The target is an SsgA family regulator of sporulation and cell division from Streptomyces, and the binder is an antibody Fv.

Target sequence: MSSVSALIVVRLDATTGQVPLLARFSYDSGAPYEVQAAFFDGPSVLARWHFDRQMLAEGLHRPVGEGDVAFRPRQGSGAGELRVDLRGGCSGPHGQAVLFVEARALAAFLEQTYTVVRAGDEFLDLDKLLEEFLAR

Starting design: VH: QVQLQESGPGLVKPSQTLSLTCSFSGFSLSTSDVGVGWIRQPSGKGLEWLAHIWWDDNKYYNPSLKSRLTISKDTSKNQVSLKITSVTAADTAVYFCAHLEVFSGKFDYWGQGTLVTVSS VL: DIQMTQSTSSLSASVGDRVTITCRASQSINKYLNWYQQKPGKAVKLLIYYTSKLQSGVPSRFSGSGSGTDYTLTISSLQQEDFATYFCQQVYSQVYTFGQGTKLEIK

The two are predicted to dock like this:
Amino acid sequence: MSSVSALIVVRLDATTGQVPLLARFSYDSGAPYEVQAAFFDGPSVLARWHFDRQMLAEGLHRPVGEGDVAFRPRQGSGAGELRVDLRGGCSGPHGQAVLFVEARALAAFLEQTYTVVRAGDEFLDLDKLLEEFLAR
Amino acid sequence: QVQLQESGPGLVKPSQTLSLTCSFSGFSLSTSDVGVGWIRQPSGKGLEWLAHIWWDDNKYYNPSLKSRLTISKDTSKNQVSLKITSVTAADTAVYFCAHLEVFSGKFDYWGQGTLVTVSS
Amino acid sequence: DIQMTQSTSSLSASVGDRVTITCRASQSINKYLNWYQQKPGKAVKLLIYYTSKLQSGVPSRFSGSGSGTDYTLTISSLQQEDFATYFCQQVYSQVYTFGQGTKLEIK
């Protein structure tokens, strides 16, 4: 089981302006379709979110969104920021939050995740796990 | 109902700046996840995307023309403007503006277009 | 930039025919593809977005399919008003590109 993580400073769009938060992005080959993000206020975890890895990667270059999560690139077709709209979590006064993540830092993290499980190979890990369960 | 109308100079001399205005009604750029784009079509040719601007002022340009293009909006006037510098005969085309739905990237409402001719 | 190729520039057909127009991307675009119709003297009209979703007010004889790099627009029973030029558009990136167009003509 292989994992990668990165600490990225993100900016929360609060009523008084943008507030820096530390976020830990994590990926584990045991859950190959998802990325976990834990957002901190000092030592305290404010929220944990699970994102679809492919949606997160697509969000770097085009708007994507479903339900409680939307990703929107900012600035042209290149590097810049990713706007993340979150709904229904513990963050924000009405269960909604807007975050800005540096696109280069997130892209670097995602590149590391693709060295662990390549795009399109996610089902191979699931097949292996199912074969192990079925052999019991 | 959504309507868009292009206005421009009709005739522009080579090396000058082409200025276009899109005036629209039935929507506002104060609304999230909408935008306006510019597309052109030279006579007998296909469609070429030039630029678009989102409600939050995020802007994108065709890379082959990027140094010559400037897009801007005036939300209170329901207008989007496009400037193209240093025009040549290759910029002769019908110019369209269109409403953009950001998540689908669809241009679901178009203006009728305005012809711009670059000639001496 | 993602290049969009419509290999057929012109296609002849008769009323009642089933017509298929193809569009190929230079890379996978994950179904982020729209189709437009243009008639002389008329505004450009959106037909289909996200490969297969029919825009409101578009007749059900229009349908779209595809994945990866290969996409098609199908008209199941061609009508007189369907003679037009058809363009695909990728929106996988924020640098949008159109195909060159396919003109559908009366046979």

The site runs from E58 and H61 on a helix, through a loop at R62 and P63, onto strands carrying V64, G65, A70, R72, P73, R74, R83 and D85. Loop residues Q75 to S77 and R87 complete it. Target residues take no prefix, while H: and L: mark the binder's heavy and light chains, each numbered sequentially. The structures and binding effects described here may be plausible, but they are computed rather than measured.

## Step 1: H:S32R

H:S32, in CDR-H1, makes no lasting contact with the target. What happens when this small serine becomes arginine?

Prediction: The swap is computed to be strongly unfavorable, and the starting design remains the working design. No reliable pose emerges, so contacts cannot explain the result, though the target's arginines may repel the added positive charge.

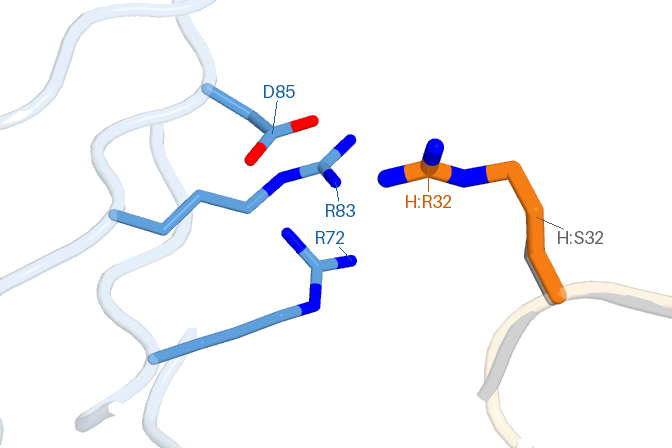
H:S32R laid onto the earlier pose, with the old side chain gray, the new one orange, and target residues R72, R83 and D85 blue. Throughout, dashed lines are the polar contacts of just the one model drawn; the discussion ignores those that don't recur across predictions.

## Step 2: H:D56Y

In CDR-H2, H:D56 only grazes R74. How does a tyrosine fare in its place?

Prediction: Tyrosine is predicted to be very damaging, and the aspartate stays. The binder cannot be placed with confidence. Perhaps the ring is too bulky, or a negative charge matters beside this basic surface even without close contact.

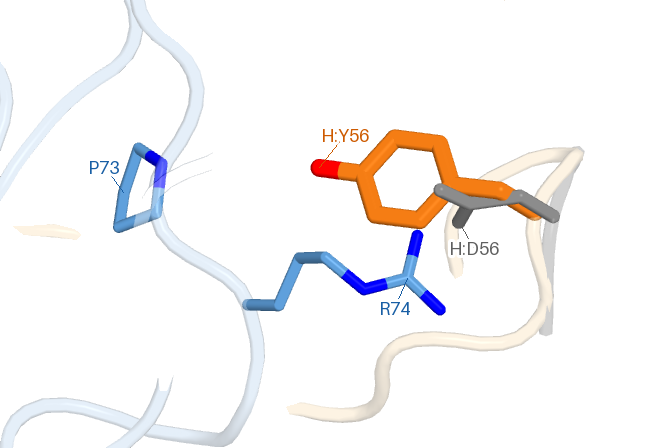
H:D56Y laid onto the earlier pose, with target residues P73 and R74.

## Step 3: H:N58E

H:N58, also in CDR-H2, hydrogen-bonds to the backbone of P73 and Q75 and rests against R74. Is glutamate a good trade?

Prediction: The trade is computed to be favorable, and H:N58E enters the working design. The glutamate forms salt bridges with R74 and R83, probably because it has both the charge and the reach for them. Around it, H:D56 gains a bridge to R72, H:D33 switches its bridge from R72 to R87, and H:Y60 settles against R74.

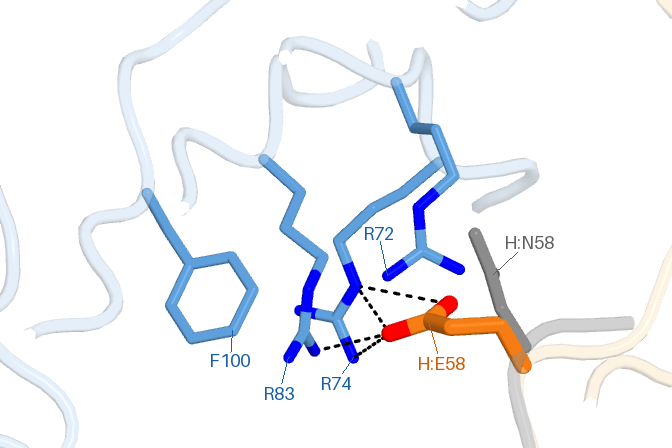
H:N58E with the old binder laid onto the new pose, showing target residues R72, R74 and R83.

## Step 4: H:F103D

The ring of H:F103, in CDR-H3, lies across P63, V64, G65 and A70, while its backbone hydrogen-bonds to R62. What does aspartate do here?

Prediction: It is predicted to be severely harmful and is not kept. The complex has no dependable pose. A short, charged side chain is likely a poor cover for this nonpolar patch.

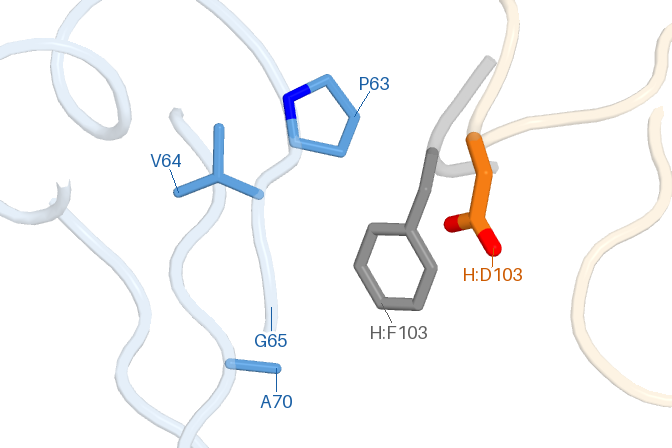
H:F103D with target residues P63, V64, G65 and A70.

## Step 5: L:V91P

L:V91, in CDR-L3, makes a backbone hydrogen bond to R62. What follows if it becomes proline?

Prediction: Proline is computed to be unfavorable, so valine stays. The bond to R62 survives, but L:Y92 loses its backbone bond to H61 and L:Q94 comes away from P63. Proline's rigid ring may distort the neighboring part of the loop.

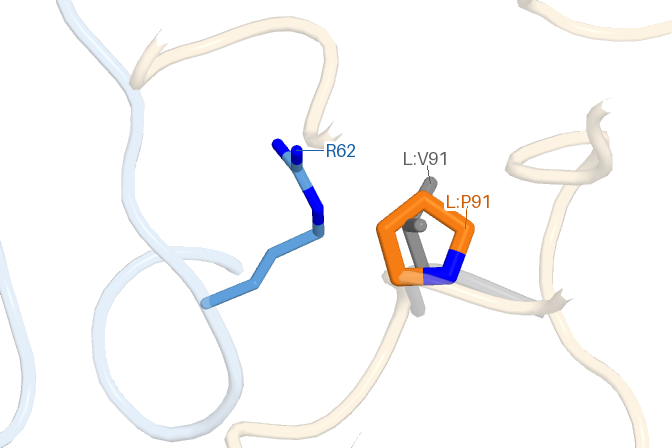
L:V91P with target residue R62.

## Step 6: H:D56W

In the working design, H:D56 now forms salt bridges with R72 and R83. Can tryptophan, whose ring is able to stack on arginine, take over?

Prediction: This swap is predicted to be highly damaging and is dropped, with no trustworthy pose to inspect. As with tyrosine, the likely cost is lost charge, added bulk or both; these variants cannot separate the two.

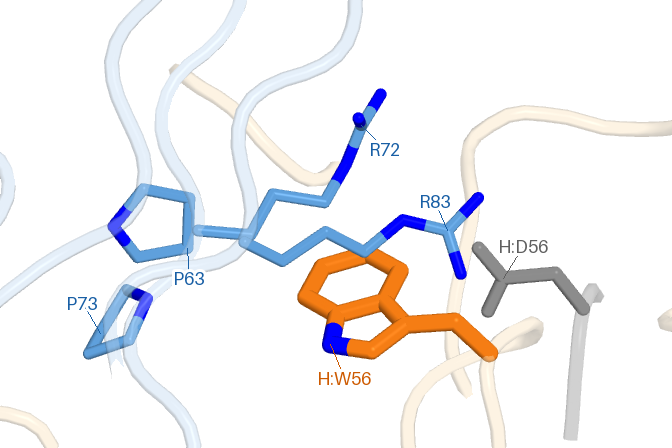
H:D56W with target residues P63, R72, P73 and R83.

## Step 7: L:Y32G

L:Y32, in CDR-L1, hydrogen-bonds to the target's E58 and leans on both that residue and R62. What if glycine removes the side chain altogether?

Prediction: Removal is computed to be very unfavorable, and tyrosine is retained. The binding geometry becomes uncertain. Glycine presumably leaves a gap against the target and may also loosen the loop.

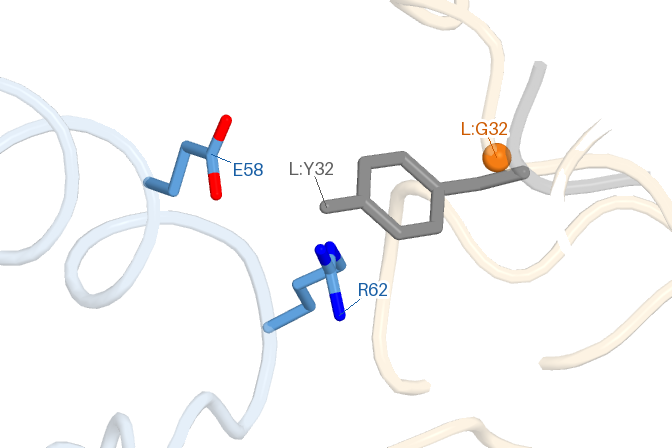
L:Y32G with target residues E58 and R62.

## Step 8: H:E58D

H:E58 bridges to R74 and R83. Aspartate has the same charge and is one carbon shorter. Does the difference matter?

Prediction: Shortening is predicted to be harmful, so glutamate is carried on. Aspartate loses both bridges and merely brushes R72 and Q75. Also gone are the contacts of H:W55 with R72 and H:Y60 with R74, and the backbone bond from H:Y61 to Q75. The charge apparently needs the longer arm to reach its partners.

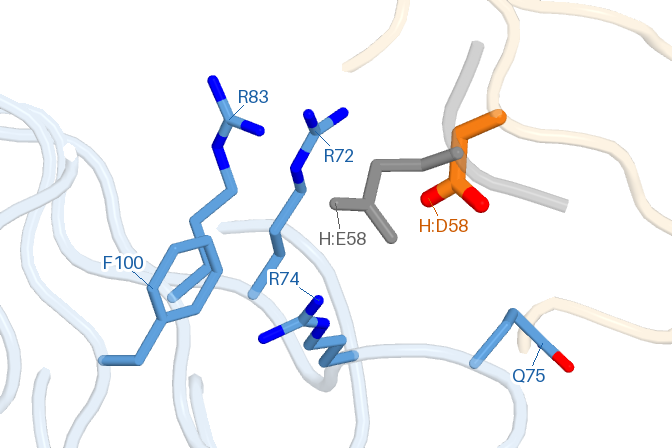
H:E58D with target residues R72, R74, Q75 and R83.

## Step 9: H:F103A

H:F103 still covers P63, V64, G65 and A70. Is a small nonpolar residue, alanine, enough?

Prediction: Alanine is predicted to be severely damaging, and phenylalanine remains. No convincing pose is found. Since alanine adds no charge, the loss of the ring's broad surface seems sufficient to upset the interface.

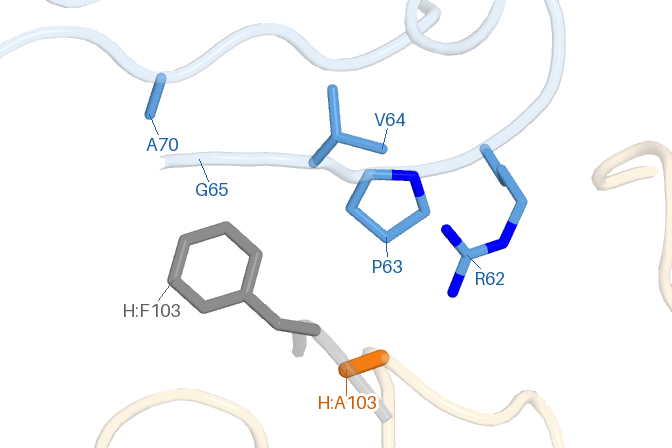
H:F103A with target residues R62, P63, V64, G65 and A70.

## Step 10: L:Y32D

L:Y32 touches both an acid and a base on the target, E58 and R62. How is aspartate received between them?

Prediction: The change is computed to be strongly unfavorable and is set aside. With the pose unresolved, we can only infer a reason: the ring's packing is gone, and the target's E58 may repel the new acid.

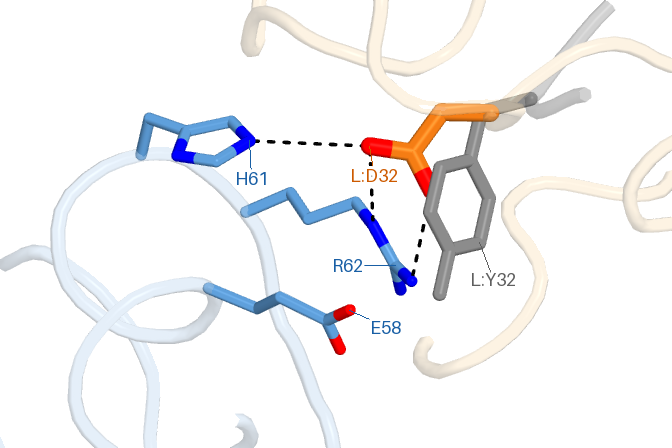
L:Y32D with target residues E58, H61 and R62.

## Step 11: L:Y32Q

Glutamine is neutral and can donate a hydrogen bond, as L:Y32 does to the target's E58. Can it stand in?

Prediction: Glutamine too is predicted to be very harmful, and the working design is unchanged. Again no firm pose results. All three replacements lack the aromatic ring, which suggests that its fit against E58 and R62 is what counts.

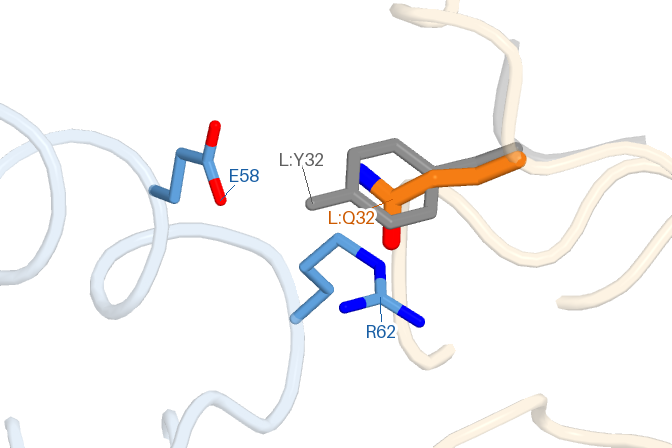
L:Y32Q laid onto the earlier pose, with target residues E58 and R62.

## Step 12: L:Q94W

L:Q94, in CDR-L3, shares a backbone-to-backbone hydrogen bond with H61 and sits against P63 and P73. What comes of putting tryptophan here?

Prediction: Tryptophan is predicted to be advantageous and joins the working design. The backbone bond holds, and the side chain now lies on P73 and Q75, where a broad ring plausibly packs better. H:W54 picks up P63 and R72, and framework residue H:K66 meets Q75. The gain comes despite H:W55 leaving R72 and the loss of the bridges from H:D33 to R87 and H:E58 to R74.

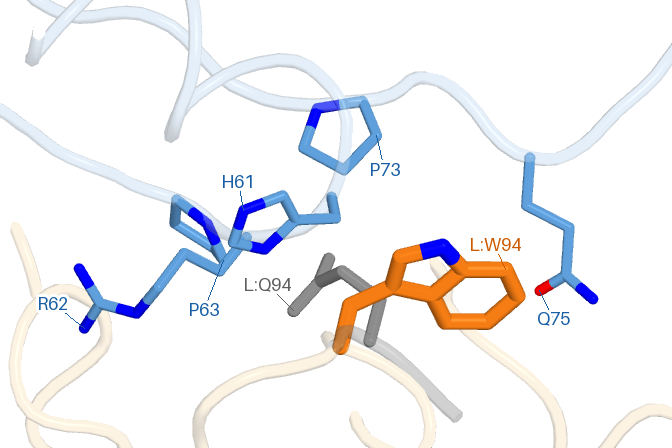
L:Q94W with target residues H61, P63, P73 and Q75.

## Step 13: H:F103L

Leucine is fairly large and hydrophobic. Can it replace H:F103 over P63, V64, G65 and A70?

Prediction: Leucine is computed to be unfavorable, though less drastically than alanine or aspartate, and is not adopted. It keeps the backbone bond to R62 but covers only P63. Elsewhere L:V91 loses its bond to R62, while H:E58 regains R74, H:K66 bonds to the G76 backbone and L:W94 packs against H61. These additions apparently do not repay the uncovered patch.

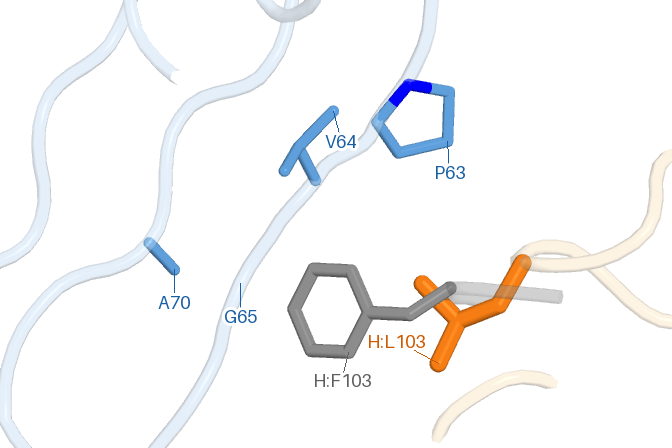
H:F103L with target residues P63, V64, G65 and A70.

## Step 14: L:V91W

L:V91 meets R62 through its backbone hydrogen bond. How does the much larger tryptophan compare?

Prediction: The swap is predicted to be helpful and is kept. L:W91 presses against R62, although the backbone bonds to R62 from this position and H:F103 disappear. H:D33 and H:E58 recover their bridges to R87 and R74, and H:W55 returns to R72 as H:W54 leaves P63 and R72. An aromatic face suits arginine, but the restored bridges may contribute as well.

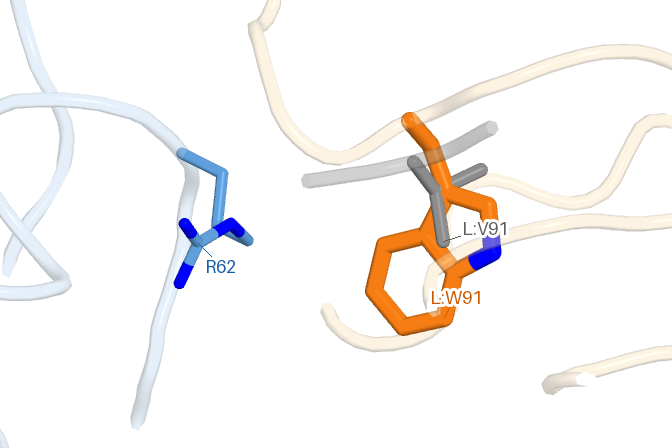
L:V91W with target residue R62.

## The final design and what the target wants

The best of the series is H:N58E/L:V91W/L:Q94W, which is computed to be far more favorable than the start and has a confidently modelled interface.

Final design: VH: QVQLQESGPGLVKPSQTLSLTCSFSGFSLSTSDVGVGWIRQPSGKGLEWLAHIWWDDEKYYNPSLKSRLTISKDTSKNQVSLKITSVTAADTAVYFCAHLEVFSGKFDYWGQGTLVTVSS VL: DIQMTQSTSSLSASVGDRVTITCRASQSINKYLNWYQQKPGKAVKLLIYYTSKLQSGVPSRFSGSGSGTDYTLTISSLQQEDFATYFCQQWYSWVYTFGQGTKLEIK

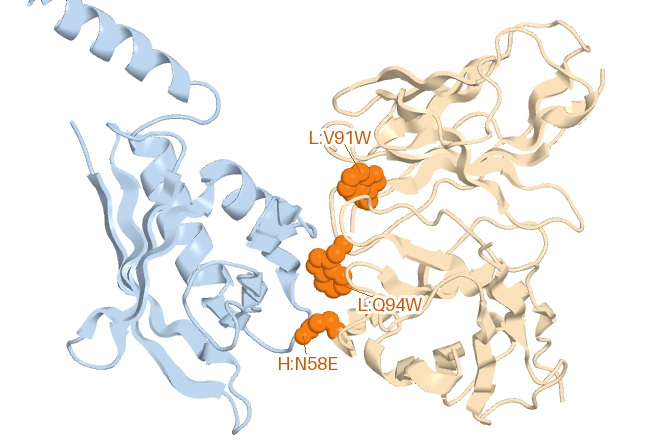
The whole final complex, with the target pale blue, the binder pale orange, and the side chains of H:N58E/L:V91W/L:Q94W as orange spheres.

The predictions favor acids opposite the target's arginine cluster: H:D33 for R87, H:D56 for R72 and R83 (despite the like charge of nearby D85), and the longer H:E58 for R74 and R83.

Elsewhere they favor aromatic rings. H:F103 covers the nonpolar patch of P63, V64, G65 and A70, while L:Y32 and L:W91 lie against R62 and L:W94 spans P73 and Q75. H:W55, H:Y60 and L:Y92 add further contacts, though they, like H:D33, are not varied here.

The predictions argue against arginine at H:32, bulky aromatics at H:56, a shorter acid at H:58, proline at L:91, and giving up the ring at H:103 or L:32.